User: The target is an endonuclease from Bacteroidota, and the binder is a nanobody.
Target sequence: MSEQQPYTVYALESESSGMLYIGFTEDVTRRLREHNAGKSKFTKGYRPWKLVYTEVVFGRKEARNREKFLKTSSGKKWLKEILKDGPIVQGIPASSADRE
Starting nanobody: QVQLVESGGGLVQAGGSLRLSCAVSGRTSSLHLMGWFRQAPGKEREFVAGISLITDSTYVADSAKGRFTISRDNAKNSVYLQMDSLKPEDTALYYCAAGLSFYPNPRRWEKIMDYWGQGTQVTVSS

Folding the sequences together gives this model.
């Protein structure tokens, strides 16, 4: 039995506009570099981008389905919720969001 | 499919140092996040330090800032927590954890970790 290929489903946030871009790739480090170098027409006008979410998904179809979900308004709302986080735990300062 | 084994815990006097190690085996190339958590008796488990395996960015809890440093050694599939200037308040069971997801806000990392070690005890005497 062969194992399914891992893909990274990822989200970028534009530092200039706050816009989210969702994609998936076999190599997220290279792909982020390409977006910030202006090699994608859909993202070059909103540079610079920062990587704000990754998730490994096994199988290309599974990764595409996860990407589709994250591109919906419900998926983007979910992303924003996990980035805000829950209650402050000891050792994480209440103002850490100011440094993100 | 991923196994984490902590080592390096023990008894040390206040002001001393320890280095914790987390050996990682299995399907390690898919890991995006590793971190250290600790739990003292009667307290909730809390984040100590973490590292993105994508960007190598490090994150350290305020209680440990300036004293603890997280690092990794890809050749040995290991992550380390260097603990300096230890205090009795650092006494806890220390867990290594790893995840298939990452985002740069550690507040919820405990809940997104996919794999956990068994823990190694650190005891700091006064």
């Amino acid at each position: 039995m062969s194992e399914q290929q891992p893909y990274t489903v990822y989200a970028l946030e534009s530092e200039s506009s706050g816009m989210l871009y969702i994609g998936f790739t076999e190599d997220v480090t290279r792909r982020l570099r390409e977006h910030n170098a202006g090699k994608s027409k859909f993202t070059k006008g909103y540079r610079p981008w920062k990587l704000v979410y990754t998730e490994v998904v096994f199988g290309r179809k599974e990764a595409r389905n996860r990407e589709k979900f994250l591109k919906t308004s419900s998926g983007k709302k979910w992303l924003k919720e996990i980035l805000k986080d829950g209650p402050i735990v000891q050792g994480i300062p209440a103002s850490s969001a100011d440094r993100e | 499919q991923v196994q984490l084994v902590e080592s390096g815990g023990g008894l040390v006097q206040a002001g001393g140092s320890l280095r914790l190690s987390c050996a990682v085996s299995g399907r390690t190339s898919s890991l995006h996040l590793m971190g250290w958590f600790r739990q003292a008796p009667g307290k909730e488990r809390e984040f100590v330090a973490g590292i993105s395996l994508i960007t190598d960015s490090t994150y350290v809890a305020d209680s440990a800032k300036g004293r603890f440093t997280i690092s990794r050694d890809n050749a040995k599939n290991s992550v380390y927590l260097q603990m300096d200037s230890l205090k009795p308040e650092d006494t806890a069971l220390y867990y290594c954890a790893a995840g298939l997801s990452f985002y740069p806000n550690p507040r919820r990392w405990e809940k997104i970790m996919d794999y956990w070690g068994q823990g190694t005890q650190v005891t700091v005497s006064s």
Everything said here about structure and binding is a computational estimate drawn from predicted interfaces; nothing has been measured. Residues are numbered straight along each chain. Start with E110A, in the binder's CDR3 loop, where Glu110 has no lasting contact with the target. Tell me if it compromises predicted binding.

Reply: It doesn't; predicted binding strengthens, so Ala110 is carried forward. Ala110 makes no lasting contact either, but the pose shifts and the binder's Arg108 now rests against the target's Ile82. Losing a negative charge may help, though the contacts don't settle it.

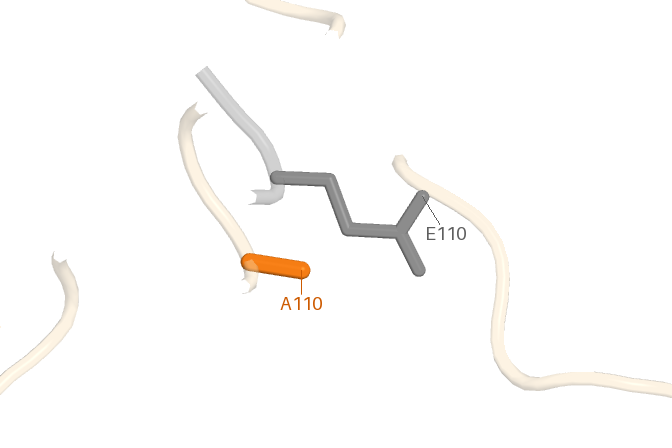
E110A, with the old side chain gray and the new one orange; no target residue is close enough to be drawn. Dashes in these pictures mark polar contacts in a single prediction; the text follows the consensus of the predictions, so the two can differ.

User: Next, T58D in CDR2. Thr58 only grazes the target's Gln90. Which better describes the variant in the predictions: a stronger binder than the best design so far, or a weaker one?

Reply: Neither; it is predicted to bind about equally well, and Thr58 stays. Asp58 has no lasting contact, and the binder's Ile54 loses its hold on Leu51 as the pose shifts. Since the original contact was so slight, there was probably little to lose at position 58 itself.

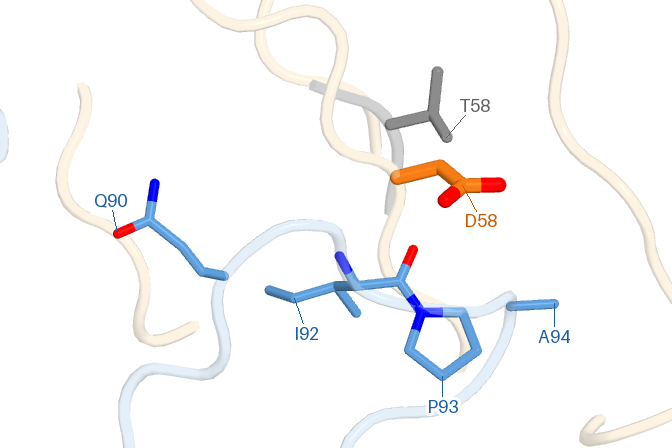
T58D beside target residues Gln90, Ile92, Pro93 and Ala94.

User: What is P104S likely to do to predicted binding? Pro104 sits in CDR3, against the target's Val52 and Leu83.

Reply: Likely enhance it, by the predictions, so Ser104 joins Ala110 in the best design so far. Ser104 still touches Val52 and adds a hydrogen bond between its backbone and Val52's. Proline's ring limits backbone hydrogen bonding, which may be why serine does better. The binder's Phe102 also gains contact with Val52, while Asn105 loses a hydrogen bond to the backbone of Ile82.

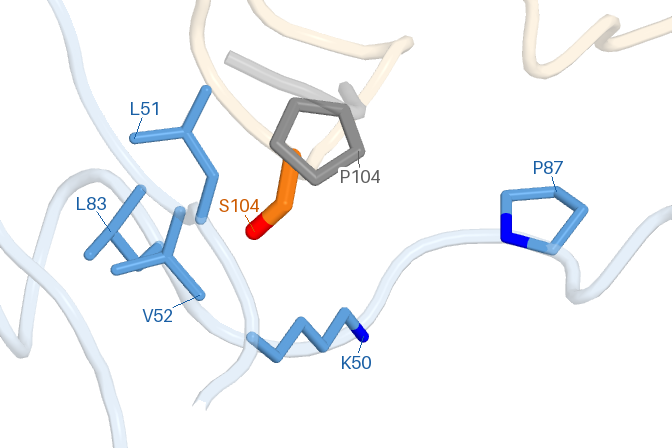
P104S near target residues Val52, Leu83 and Pro87.

User: Now R107K, also in CDR3, where Arg107 lies against the target's Gly86. Tell me plainly whether it helps or harms predicted binding.

Reply: Neither, really; the prediction is about level, and Arg107 stays. Lys107 touches Gly86 only lightly after a shift in pose. Both side chains are long and positively charged, which may explain why the exchange costs so little.

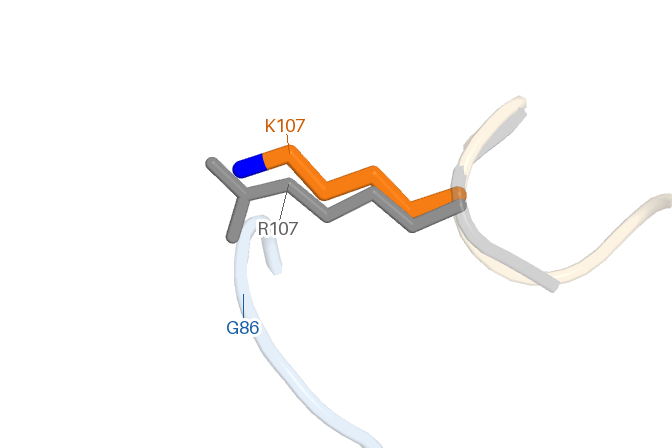
R107K near the target's Gly86, with the old binder laid onto the new pose.

User: Consider F102A in CDR3. Phe102 rests on the target's Val52, and its backbone hydrogen-bonds with Thr54. Does this replacement render the binder less effective in the predictions?

Reply: Yes, far less effective, as predicted, so Phe102 stays. Ala102 keeps the backbone bonds to Thr54 but loses the contact with Val52. New hydrogen bonds appear elsewhere, including one from the binder's Asn105 to Asp85, yet they don't make up the predicted loss. The likely reason is the missing aromatic bulk.

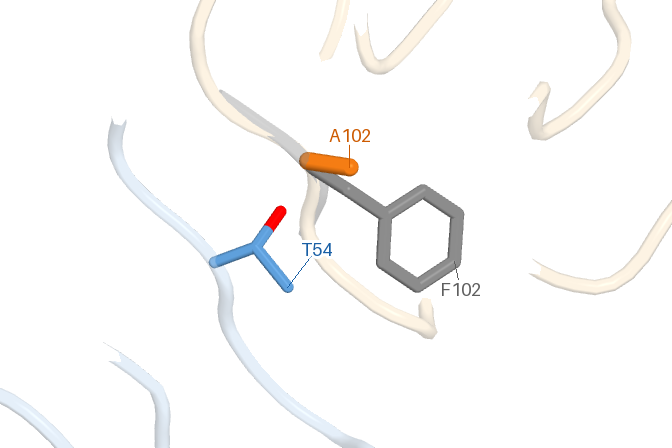
F102A near the target's Thr54, with the old binder laid onto the new pose.

User: Would H32Q be a step backward for predicted binding? His32, in CDR1, touches the target's Thr8, Thr54 and Val56, and hydrogen-bonds to Thr54.

Reply: No, a step forward, according to the predictions. The best design so far now holds Gln32, Ser104 and Ala110. Gln32 keeps the hydrogen bond to Thr54 and the contact with Val56, but gives up Thr8. Elsewhere, the binder's Phe47 and Pro106 settle on Ile88, and Arg108 forms a salt bridge with Glu81. Glutamine's polar side chain suits the retained bond, though the gains elsewhere may matter as much.

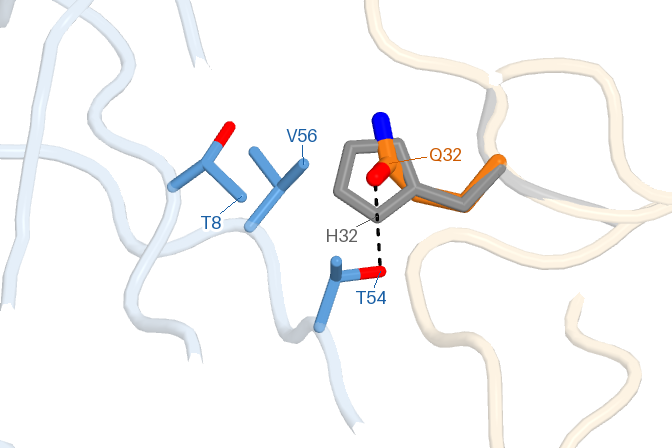
H32Q near target residues Thr8, Thr54 and Val56, with the old binder laid onto the new pose.

User: Back to position 102, with F102Q. In this pose, Phe102's lasting contacts are backbone hydrogen bonds with the target's Thr54. Tell me if the replacement compromises predicted binding.

Reply: Yes, predicted binding is badly compromised, and Phe102 is kept. Gln102 retains a backbone pairing with Thr54 and lays its side chain against that residue. However, Phe47 and Pro106 both lose Ile88, and Ile54 loses Thr54. A polar side chain seems a poor substitute for the aromatic ring, even one of fair size.

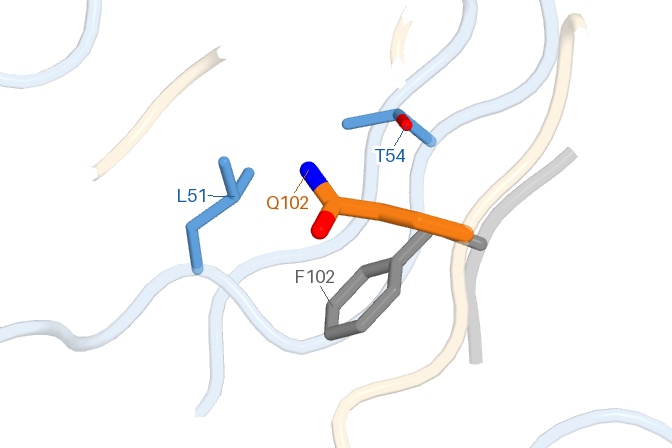
F102Q near target residues Leu51 and Thr54.

User: Take S101F, next door in CDR3. Ser101 just brushes the target's Thr54 and Glu55. Which better describes the variant in the predictions: stronger than the best design so far, or weaker?

Reply: Much weaker, by prediction, so Ser101 stays. Phe101 gains contacts of its own, with Tyr53, Glu55, Ser95 and Arg99. Meanwhile, Ser30 loses Val56, Phe47 loses Ile88 and Ile54 loses Val28. The large ring probably gains its contacts at the expense of the rest of the interface.

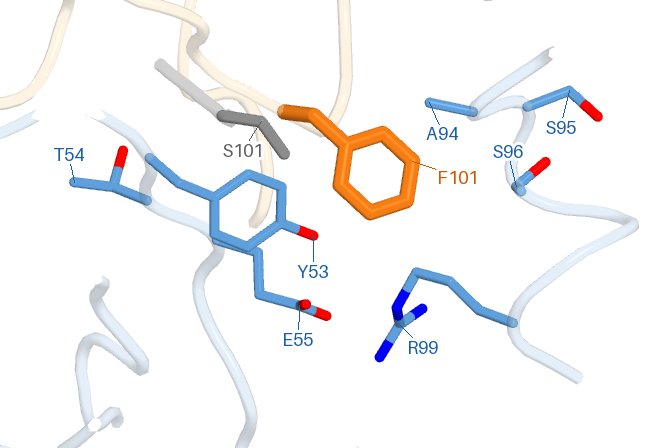
S101F among target residues Tyr53, Glu55, Ser95 and Arg99.

User: What is T55F likely to do to predicted binding? Thr55, in CDR2, makes only light contact with the target's Leu51.

Reply: Likely diminish it severely, on the computed ranking; Thr55 remains. Phe55 presses on Leu32 and Leu51, a greasy match on paper. Yet the pose moves, Ile54 loses Val28, and Phe47 and Pro106 lose Ile88. The added bulk is a plausible cause.

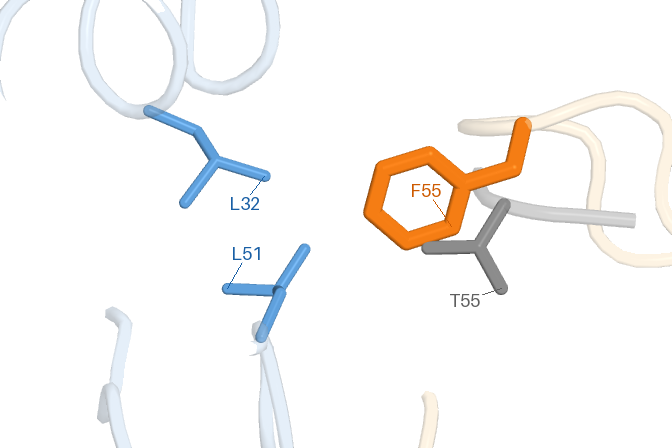
T55F near target residues Leu32 and Leu51.

User: Return to position 110 with A110Y. Ala110 now lightly touches the target's Val89 and Pro93. Tell me plainly whether the replacement helps or harms predicted binding.

Reply: Neither, really; predicted binding is about the same, and Ala110 stays. Tyr110 reaches Ile92, but Arg108 gives up its contact with Ile82. One contact gained for one lost may account for the level result.

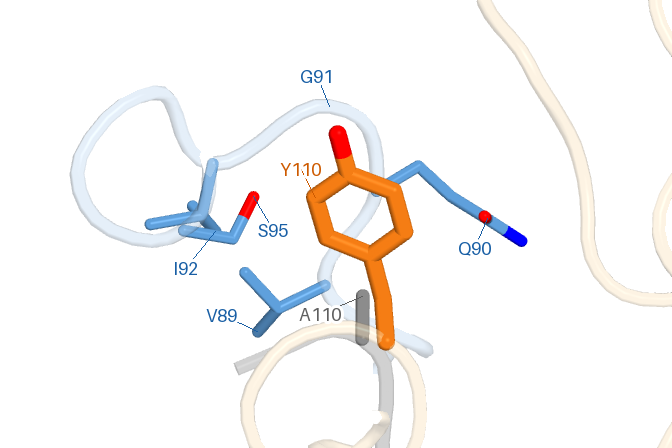
A110Y near target residues Val89, Gln90, Gly91 and Ile92.

User: Now S30R in CDR1, where Ser30 sits against the target's Val56. Does it render the binder less effective in the predictions?

Reply: Yes, far less effective, as modelled, so Ser30 is retained. Arg30 forms a salt bridge with Glu3 and touches Pro6 and Phe58, but Val56 is lost. So are Arg108's salt bridge with Glu81 and the contacts of Phe47 and Pro106 with Ile88. The long side chain's new charge pairing apparently doesn't repay those losses.

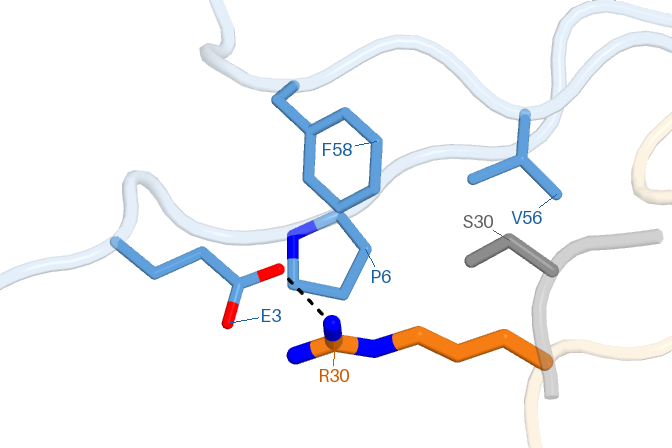
S30R near target residues Glu3, Pro6, Val56 and Phe58.

User: Would D114Q be a step backward for predicted binding? Asp114, late in CDR3, only skims the target's Arg99.

Reply: No, more like standing still in the predictions; Asp114 stays. Gln114 has no lasting contact, while Ile54 loses Val28 and Pro106 loses Ile88. Asp114 and Arg99 carry opposite charges, but their contact was slight, so removing the charge probably costs little.

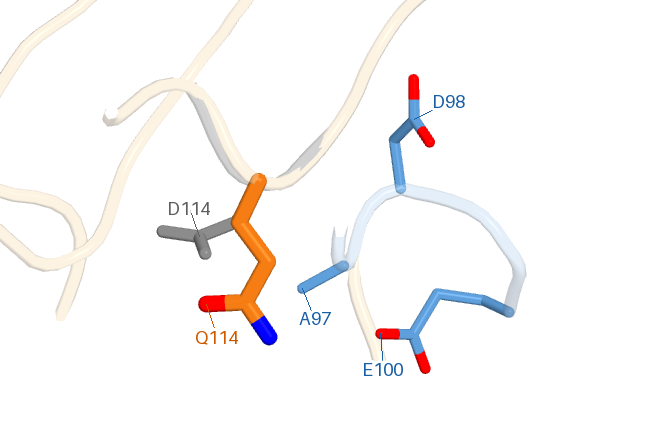
D114Q near target residues Ala97, Asp98 and Glu100.

User: Try N105E in CDR3. Asn105 hydrogen-bonds to the target's Asp85. Tell me if the replacement compromises predicted binding.

Reply: Yes, the predicted loss is large, and Asn105 stays. Glu105 lies against Leu83 and Asp85 without the hydrogen bond. Arg108 also loses its salt bridge with Glu81, and Phe47 and Pro106 lose Ile88. Placing a negative charge beside the negative Asp85 is a likely problem.

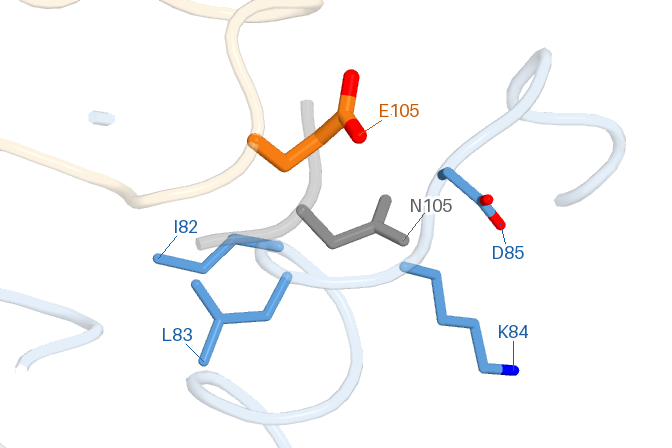
N105E near target residues Leu83, Lys84 and Asp85.

User: Then Y103K, in the same loop. Tyr103 rests on the target's Tyr53 and Ile82. Is the variant predicted to be a stronger binder than the best design so far, or a weaker one?

Reply: A far weaker one, by prediction, so Tyr103 stays. Lys103 has only light contact with Val52, Tyr53, Ile82 and Leu83. The Arg108 salt bridge to Glu81 goes too, as do the contacts of Phe47 and Pro106 with Ile88. A charged, flexible chain is probably a poor replacement for an aromatic ring here.

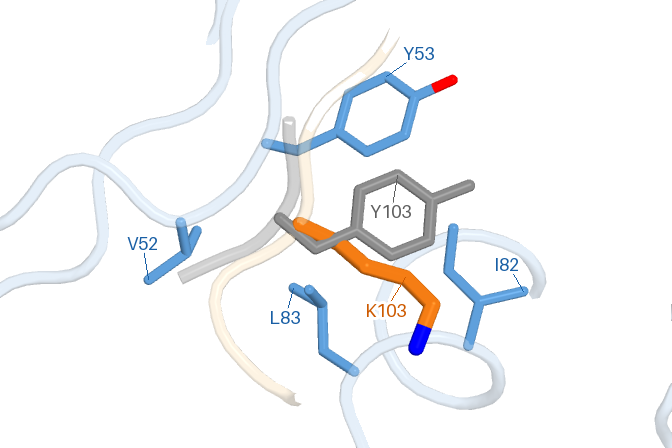
Y103K near target residues Val52, Tyr53, Ile82 and Leu83, with the old binder laid onto the new pose.

User: What is N105L likely to do to predicted binding, given Asn105's hydrogen bond to the target's Asp85?

Reply: Likely diminish it greatly, the predictions say; Asn105 is kept. Leu105 touches Leu83, Lys84 and Asp85, and Arg107 gains a hydrogen bond to the backbone of Gly86. But the bond to Asp85 disappears, along with the same Arg108, Phe47 and Pro106 contacts that N105E loses. Leucine cannot offer a polar side chain to Asp85, which may be the main cost.

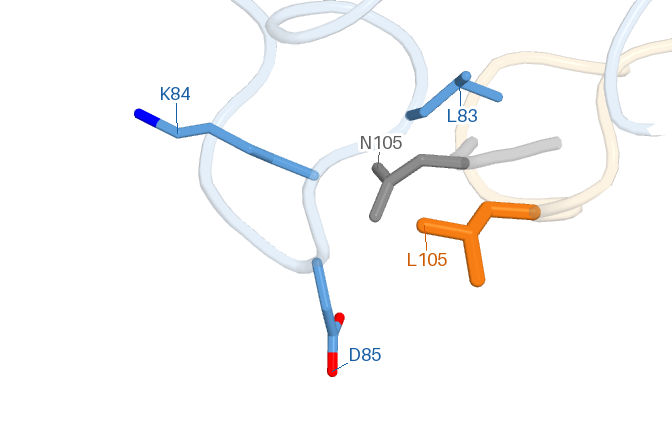
N105L near target residues Leu83, Lys84 and Asp85.

User: Next is P106V in CDR3, where Pro106 sits against the target's Ile88. Tell me plainly whether it helps or harms predicted binding.

Reply: It harms it, plainly though not drastically, in the predictions, so Pro106 stays. Val106 has no lasting contact, and Phe47 loses Ile88 as well. Asn105 gains Leu83 and a hydrogen bond to the backbone of Lys84, but Arg108 loses its salt bridge with Glu81. Valine is also nonpolar, so greasiness alone evidently isn't enough here.

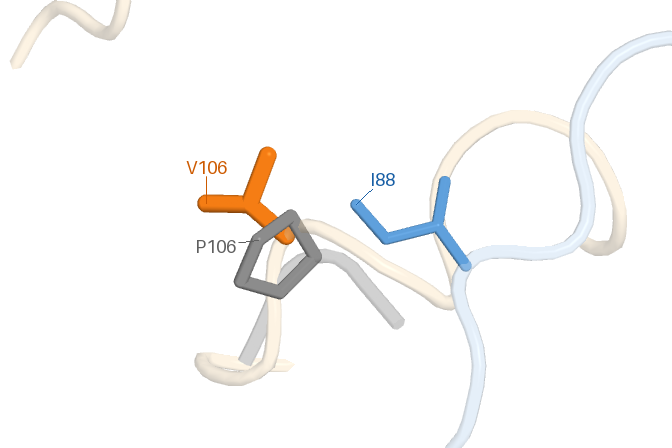
P106V near the target's Ile88.

User: Position 102 again, with F102D. Phe102 still hydrogen-bonds through its backbone with the target's Thr54. Does this replacement render the binder less effective in the predictions?

Reply: Yes, far less effective, as computed; Phe102 stays. Asp102 keeps one backbone pairing with Thr54, while Ser104 loses Val52, Ile54 loses Thr54 and Phe47 loses Ile88. Like alanine and glutamine, aspartate lacks the aromatic ring, and that shared absence is the likeliest reason.

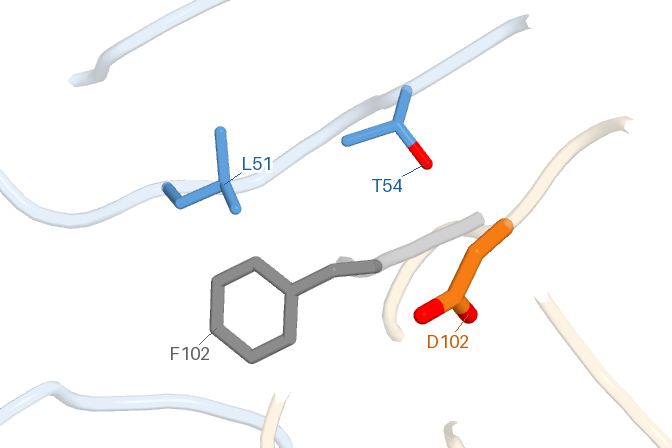
F102D near target residues Leu51 and Thr54.

User: Would I54Y be a step backward for predicted binding? Ile54, in CDR2, nestles against the target's Val28, Leu51 and Thr54.

Reply: Yes, predicted binding worsens greatly, and Ile54 stays. The model finds no reliable placement for this variant, so there are no new contacts to interpret. Tyrosine's larger, more polar side chain may not suit a spot that isoleucine fills.

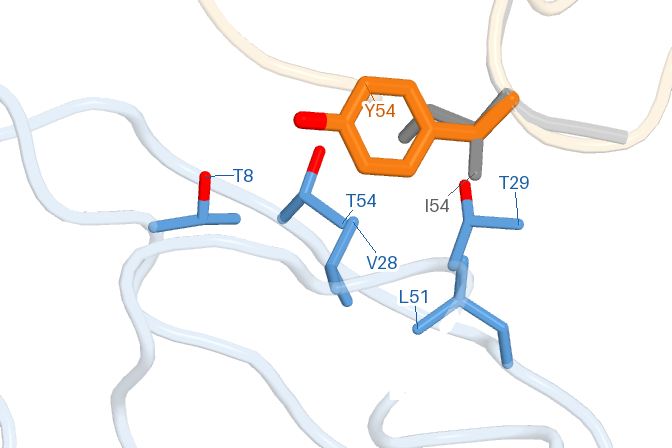
I54Y near target residues Val28, Leu51 and Thr54, with the variant laid onto the earlier design's pose.

User: Which design comes out best overall?

Reply: The one combining E110A, P104S and H32Q, each of which improved the prediction when added. It is predicted to be far better than the starting nanobody.
Best design: QVQLVESGGGLVQAGGSLRLSCAVSGRTSSLQLMGWFRQAPGKEREFVAGISLITDSTYVADSAKGRFTISRDNAKNSVYLQMDSLKPEDTALYYCAAGLSFYSNPRRWAKIMDYWGQGTQVTVSS

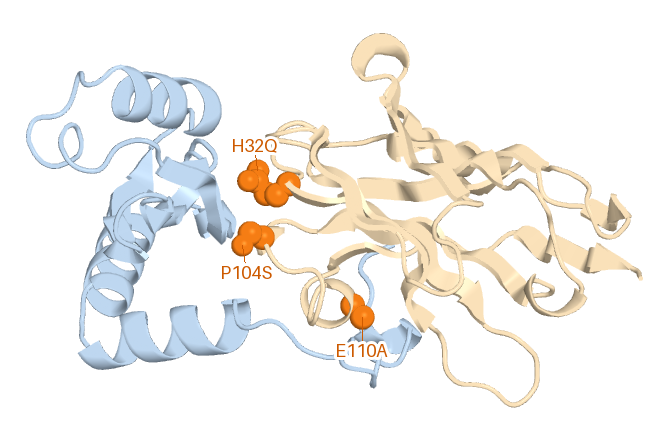
The whole complex, with the target pale blue, the binder pale orange and the changed side chains as orange spheres.

User: So what does this target want from a binder?

Reply: The predictions favor an aromatic Phe102, whose backbone pairs with the target's Thr54; alanine, glutamine and aspartate all fare far worse there. They also favor Tyr103 against Tyr53 and Ile82, and Ile54 against Val28, Leu51 and Thr54, though only one alternative was tried at each.

Polar side chains suit two places. Asn105 bonds to Asp85, and neither a negative nor a greasy replacement works in the predictions. Gln32 bonds to Thr54 and is preferred to histidine. Ser104 is favored over proline beside Val52, whereas Pro106 is favored over valine beside Ile88. Positive charge fits near Glu81: Arg108 forms a salt bridge there, though it was never varied, and Arg107 tolerates lysine.

Avoid bulk at positions 30, 55 and 101, where small residues were replaced by large ones at a heavy predicted cost, despite new contacts. Positions 58 and 114 look tolerant of the single changes tried. At 110, alanine and tyrosine are predicted to be about equal, and alanine beats glutamate for reasons the contacts leave open. The broader lesson is to judge a replacement by what the whole interface keeps, not only by what the new side chain touches.